A phenylalanine sits on one helix of this target, with methionines and a tyrosine nearby and acidic residues on either side. The target is an HPt domain-containing protein from unclassified Anaerolineae, and the sequence shown may be just one domain of it.

Target: MNHIDPNALDPYREMMGDEADAFVADILNTYLSNSNQLVNSIETCFASGDIATFTRAAHTLKGNSAMFGAQTLTGLALQLEQAGKTNHLENLQPIIAQLKVEYEIVRQELTELRRTLPG

Starting minibinder: MKILEAPNNVVLMKKEKDGKKISFVMYVDDPDSDLPDLVFYRKDGKLYQKDFYTIEEVIKFMEEQ

A model of the two together, with the target as the first chain:
């Protein structure tokens, strides 16, 4: 796993105790269920001119991806969020395209991480 | 209430009541943003999500649970 940090949440496991695997698995299940919709919203809302929704989707993907140390995806989402906040919307389509490619890699690595947990 | 922060601005909060029921909140804190942070919390063995703007709001939410 090179695009996420499979140990990103290890510092928190002692505090979570016996529930650590279950809690991390629940967060992963939620990410894997919901994050594709965030990526789709980034693309479709940018194309339709719904910049508020585009910006919020980029913000949410940034935060959720940072939790697992997905630095490249987080950086791309940050650029899109900042572009939306500042209304500097020129030449974003290459960044959106890069984000889609990176998201698929991150999704695959998070899927593998999920398989290491029970349930 | 116990609060742990580590690199990546990830925050874990844990609340125990009388040494038995445990409530967890986990999220990425972005204090420089005016957009809300998506907070994951666990209640009665089930995971929920809710938007909060500040860590103070998250703490207040946890205290009210």
């Amino acid at each position: 796993m090179n695009h996420i940090d499979p140990n990103a949440l290890d510092p928190y496991r002692e505090m979570m105790g016996d529930e650590a695997d279950a809690f991390v698995a629940d967060i992963l299940n939620t990410y894997l269920s919901n994050s594709n919709q965030l990526v789709n919203s980034i693309e479709t809302c940018f194309a339709s001119g719904d910049i508020a929704t585009f910006t919020r989707a980029a913000h949410t993907l940034k935060g959720n991806s940072a939790m697992f140390g997905a630095q490249t995806l987080t950086g791309l989402a940050l650029q899109l969020e900042q572009a939306g906040k500042t209304n500097h919307l020129e030449n974003l389509q290459p960044i959106i395209a890069q984000l889609k490619v990176e998201y698929e890699i991150v999704r695959q690595e998070l899927t593998e991480l999920r398989r290491t947990l029970p349930g | 209430m116990k609060i742990l922060e580590a690199p990546n601005n990830v925050v874990l909060m844990k609340k125990e009541k009388d040494g038995k029921k445990i409530s967890f909140v986990m999220y990425v804190d972005d204090p420089d943003s005016d957009l809300p942070d998506l907070v994951f919390y666990r209640k009665d063995g089930k995971l929920y999500q809710k938007d909060f703007y500040t860590i103070e709001e998250v703490i207040k939410f946890m205290e009210e649970q």

The 65-residue binder lays its β-strands across the target's helices. Each round changes the parent sequence, meaning the best design so far. All structures and outcomes here come from computation, and no affinity has been measured.

## Round 1: A loop leucine

What does L35R do in a binder loop? It comes out ahead in the prediction and joins the parent sequence.

The leucine rests against target H59 and K85, while the arginine finds no lasting partner. Elsewhere, binder L4 and A6 move from target Y12 to P11. Any benefit seems indirect, perhaps from the binder settling differently.

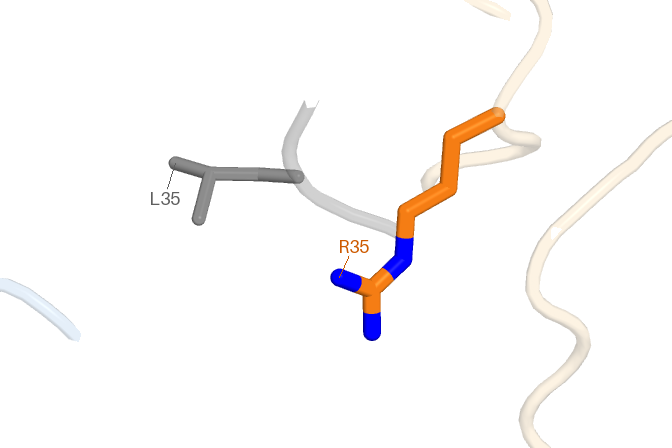
L35R, with the old binder laid onto the new pose and no target residue near enough to draw; in close-ups, old side chains are gray, new ones orange and target residues blue. Dashes in these pictures mark polar contacts in a single prediction; the text goes by what most predictions agree on, which may be fewer bonds.

## Round 2: A ring on strand 2

How does the binder take L12F? Predicted binding is far weaker.

The leucine nestles among target P11, Y12, M15 and M16. With phenylalanine, the binder has no reliable placement, which suggests that a rigid ring suits this spot less well than a branched side chain.

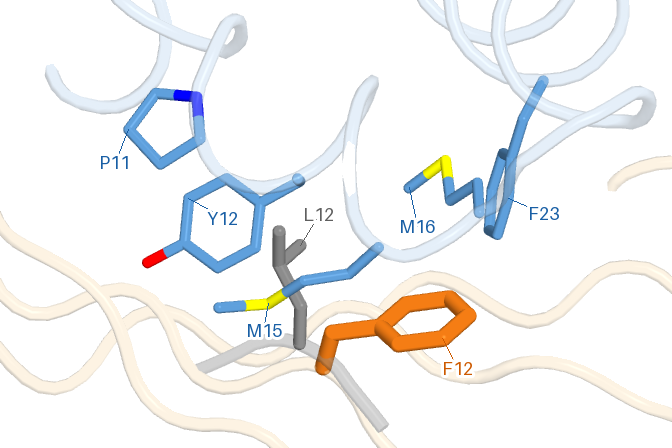
L12F beside target P11, Y12, M15, M16 and F23.

## Round 3: Serine on strand 4

What happens with F40S? The design ranks far lower.

Binder F40 lies against target I27 and M67, both hydrophobic. Serine is too small and polar to cover them, a likely reason why no dependable model of the complex emerges.

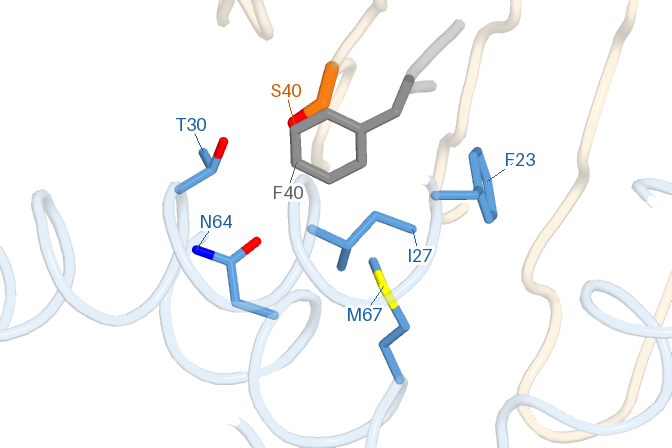
S40 replacing F40, with target F23, I27, T30, N64 and M67.

## Round 4: Bulk on strand 3

Does S23F help? On this parent, it underperforms badly in silico.

The serine touches target M16 and F23, and the new ring reaches E19 as well. However, binder K2 loses target M15, L4 loses E14 and L12 loses P11. The extra bulk may be unsettling the first two strands.

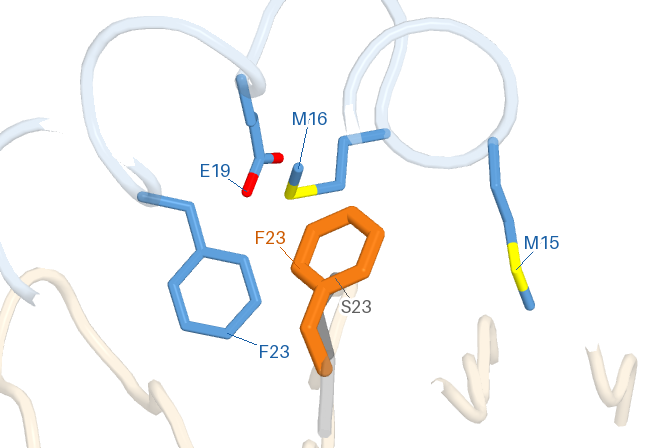
S23F near target M15, M16, E19 and F23.

## Round 5: A ring on strand 5

What about L47F? Predicted binding is stronger, and the parent sequence now carries L35R/L47F.

Both side chains meet target F23, D26 and I27, but a flat ring may cover them more fully. Binder F40 also gains target F23 and binder Y27 gains M67, although binder D29 and D37 part from K62 and H59. Tighter hydrophobic packing plausibly outweighs those losses.

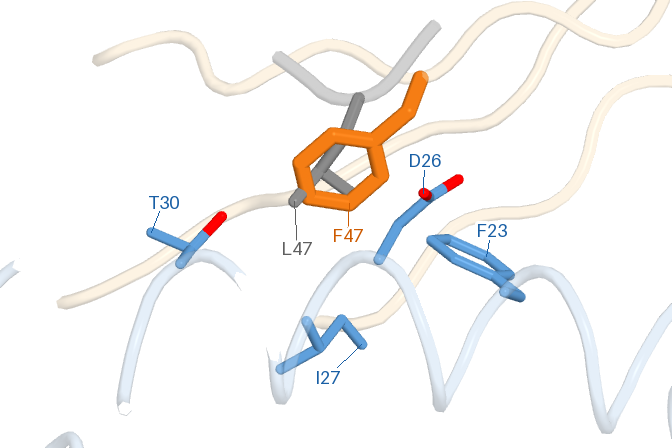
L47F against target F23, D26, I27 and T30.

## Round 6: One positive charge for another

Is K2R an even trade? No, it falls far behind in the prediction.

Lysine and arginine on strand 1 both lean on target M15, and both are positively charged. The contacts leave this drop unexplained.

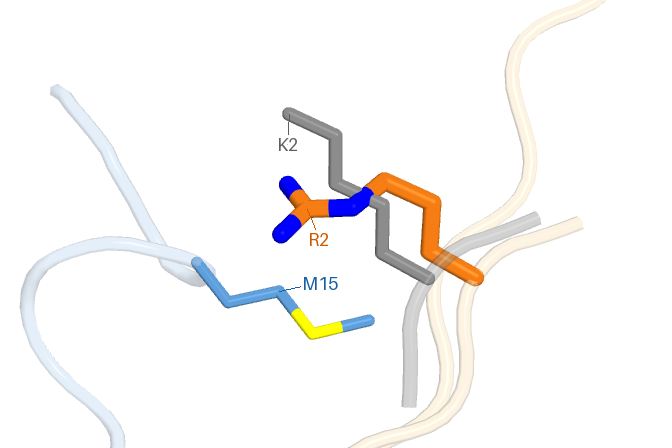
K2R next to target M15.

## Round 7: One more carbon

How does V25I fare? It ranks much lower than the parent.

On strand 3, the valine contacts target Y12, F23 and I27. Isoleucine trades Y12 for L9, and binder L4, A6 and L12 all lose target P11. The space may be snug enough that one extra carbon shifts neighboring strands.

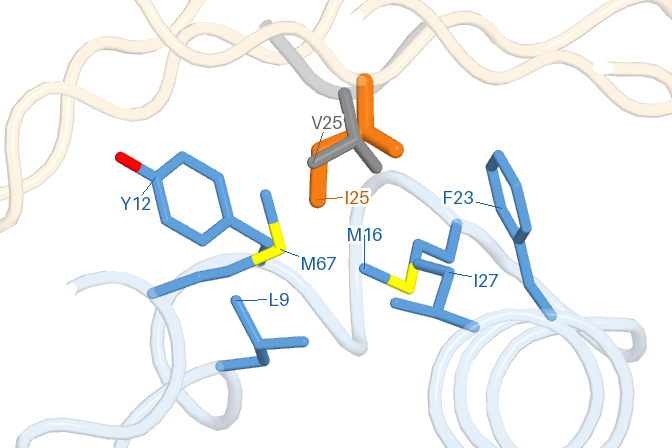
V25I among target L9, Y12, M16, F23, I27 and M67.

## Round 8: Histidine on strand 4

Can F40H preserve the fit? Predicted binding is much weaker.

In this parent, binder F40 meets target F23, I27 and M67. Histidine keeps a ring, yet the complex can no longer be modelled with confidence. Together with the serine result, this suggests that the position needs a large, nonpolar side chain.

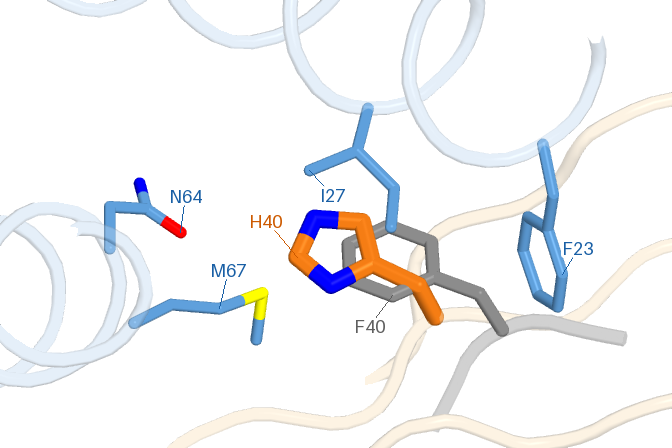
F40H with target F23, I27, N64 and M67.

## Round 9: A lysine at the rim

Where does K21Y leave the design? It ends up far behind in the prediction.

This strand 3 lysine only grazes target E19, and the tyrosine makes no consistent contact. Binder R42 gains a salt bridge to E19, while binder L4 loses P11 and binder Y27 loses M67. Removing a positive charge near an acidic patch may contribute, but the cause is unclear.

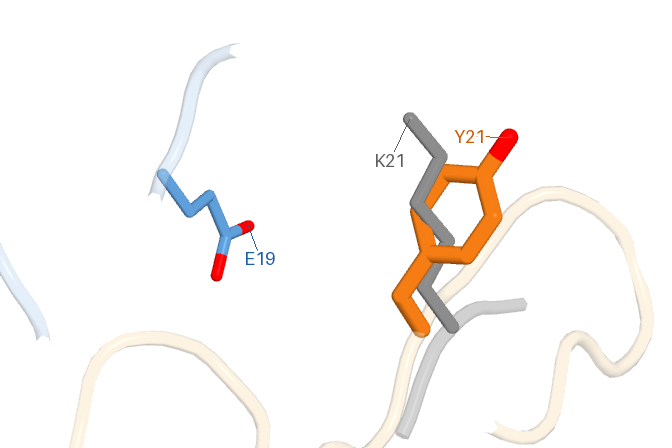
K21Y near target E19.

## Round 10: A tyrosine on strand 4

Does Y41L matter? Yes, it heavily underperforms in silico.

Binder Y41 merely brushes target F23, yet the leucine variant has no trustworthy docked position. So light a contact hardly explains that. The tyrosine may instead support the binder's own fold.

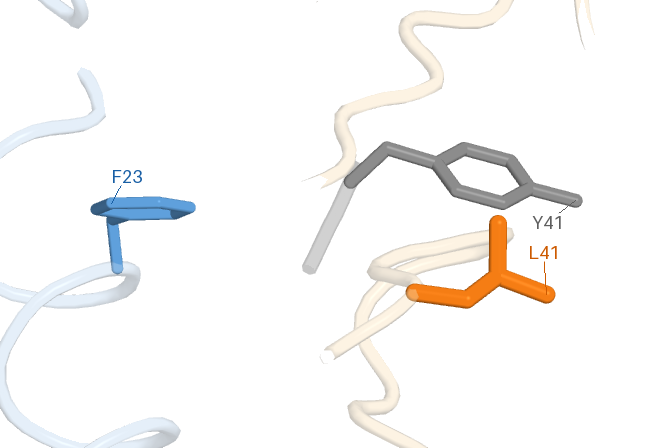
Y41L beside target F23.

## Round 11: Histidine on strand 3

What comes of Y27H? The variant ranks far lower.

Binder Y27 spreads over target G63, A66 and M67, where the small glycine and alanine leave room for a broad ring. Histidine retains only G63, and contacts with target P11 and M15 thin out too. It is probably too short and polar to cover this surface.

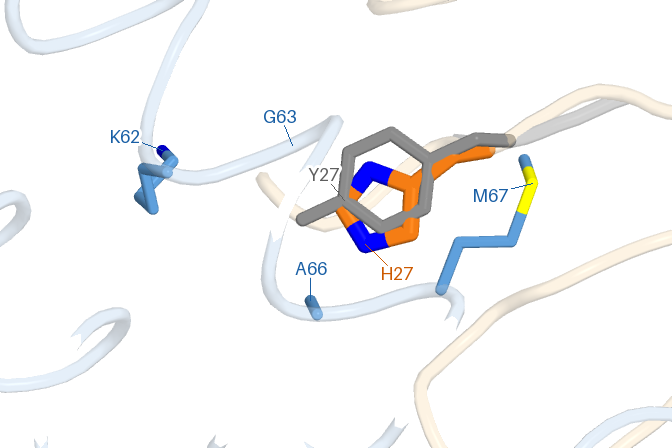
Y27H over target K62, G63, A66 and M67.

## Round 12: Trimming an arginine

What follows from R42A? Predicted binding becomes far weaker.

On strand 4, binder R42 lies along target A22 and F23 and forms a salt bridge with D26. Alanine can supply neither the reach nor the charge, and the binder's placement becomes uncertain. This change alone cannot tell us which loss matters.

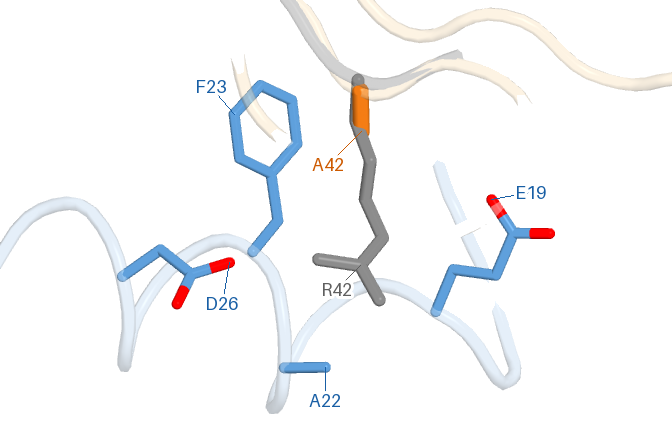
The R42A variant laid onto the earlier design's pose, with target E19, A22, F23 and D26.

## Round 13: Position 12 on a different parent

How does L12F do with L47F present? It again comes out far behind in the prediction.

This time the complex can be modelled. The ring keeps target Y12, M15 and M16 but gives up P11, as do binder L4 and A6, while L4 and V10 pick up target Y12. Both attempts suggest that leucine fits this corner better.

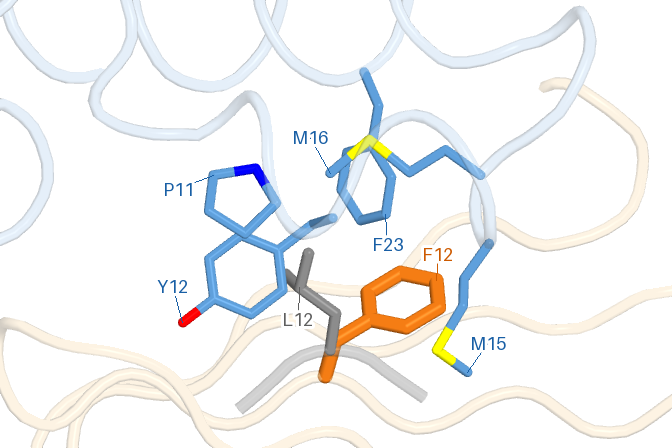
L12F in the L47F background, with target P11, Y12, M15, M16 and F23.

## Round 14: Tryptophan on strand 4

What does R42W bring? It ranks about level with the parent, so arginine stays.

Tryptophan gives up the salt bridge to target D26, keeps A22 and F23, and adds M16 and E19. Set beside alanine, this implies that charge is dispensable here if a large side chain supplies enough packing.

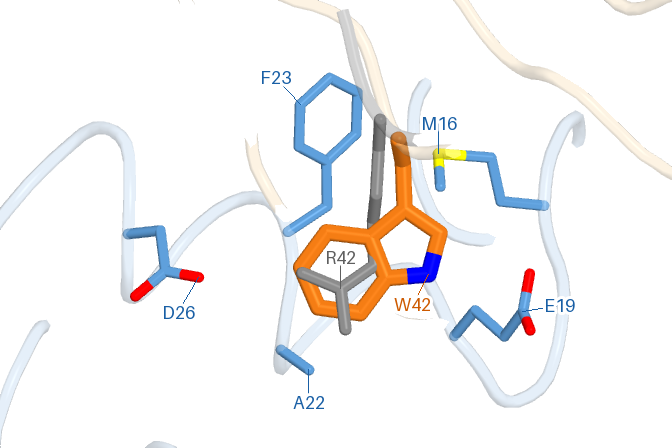
R42W alongside target M16, E19, A22, F23 and D26.

## Round 15: Position 23 on a different parent

And S23F, now that L47F is in place? It outperforms the parent in silico and is carried forward.

As in round 4, the ring adds target E19 to the serine's partners, M16 and F23. This time the earlier losses at binder K2, L4 and L12 do not recur, although L12 lets go of target M16. Binder R42 leaves A22 and gains a salt bridge to E19.

The two parents differ only by L47F. Perhaps that ring steadies the binder around target F23 enough to accommodate another.

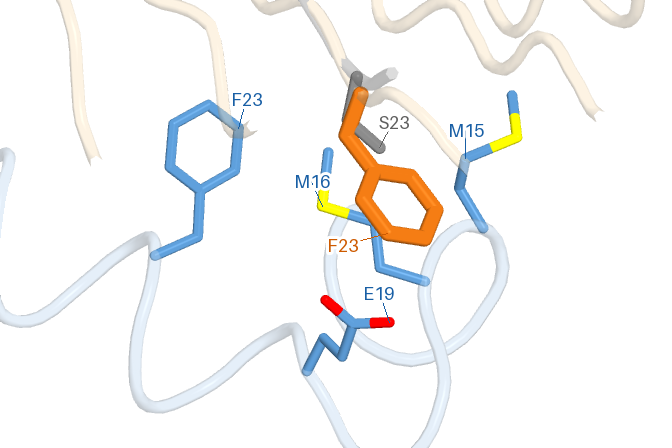
S23F in the L47F background, with target M15, M16, E19 and F23.

## Round 16: A longer acid

Does D37E shift the balance? Predicted binding is essentially unchanged, and the parent keeps aspartate.

Either acid on strand 4 hydrogen-bonds to target H59, and glutamate also rests against it. Meanwhile, binder N8 swaps target D5 and M67 for A66, and the binder's F23 loses the target's F23. Gains and losses appear to cancel.

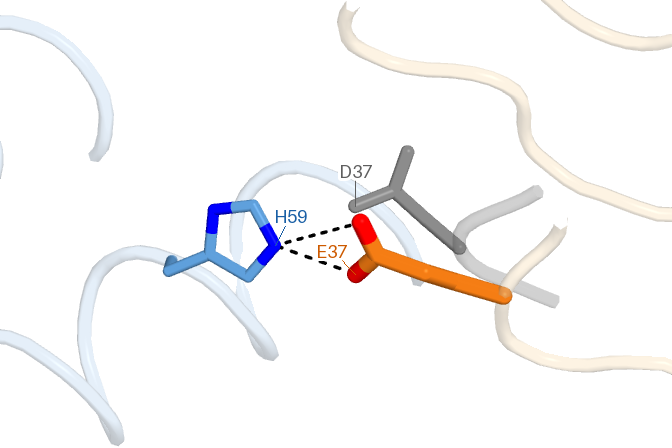
D37E next to target H59.

## Round 17: Serine on strand 3

What is the effect of Y27S? It ranks far below the parent.

Serine keeps target M67 but loses the tyrosine's contacts with G63 and A66. Binder N8 also loses target D5 and M67, and binder K14 loses its hydrogen bond to the M15 backbone. As with histidine, a smaller side chain seems to leave this surface poorly covered.

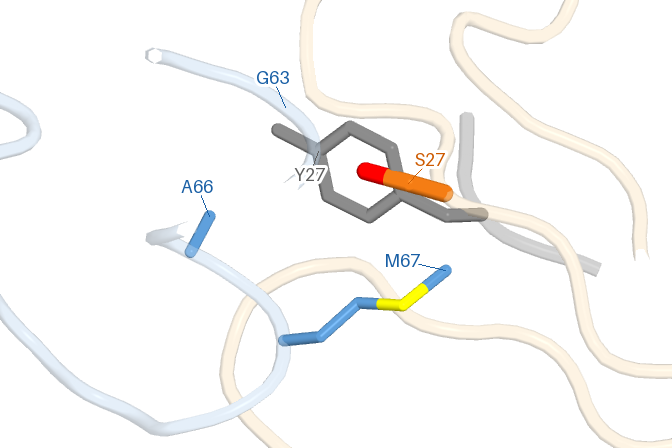
Y27S with target G63, A66 and M67.

## What this target wants

The best design carries S23F/L35R/L47F. It comes out far ahead of the start in the prediction, with a confidently modelled interface.

Its sequence: MKILEAPNNVVLMKKEKDGKKIFFVMYVDDPDSDRPDLVFYRKDGKFYQKDFYTIEEVIKFMEEQ

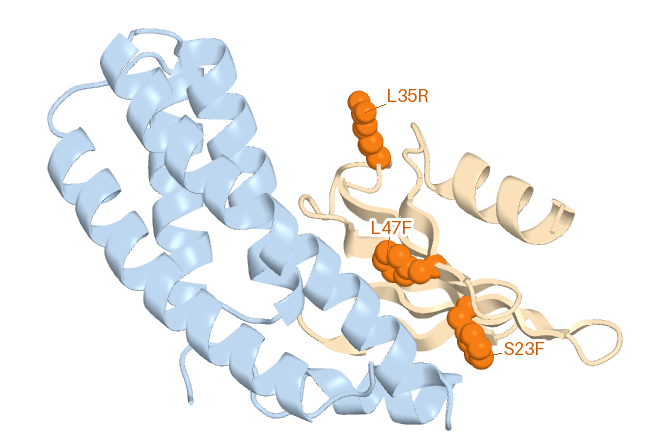
The whole final complex, with the target pale blue, the binder pale orange and side chains that differ from the start as orange spheres.

The predictions favor a hydrophobic cluster around the target's F23, extending to I27 and M67. On the binder, that means phenylalanine at 40 and 47, a compact valine at 25, and phenylalanine at 23, which helps only with F47 present. Position 42 needs a large side chain, with arginine and tryptophan about equal.

On the flanks, the models prefer binder L12 against target P11, Y12 and M15, and binder Y27 across G63, A66 and M67. Either acid serves at binder 37, facing target H59, and arginine beats leucine at 35 without a steady contact.

The predictions argue against smaller, polar residues at binder 27 and 40, extra bulk at 12 and 25, and alanine at 42. They also favor keeping binder K2, K21 and Y41, whose modest contacts understate the cost of the replacements tried.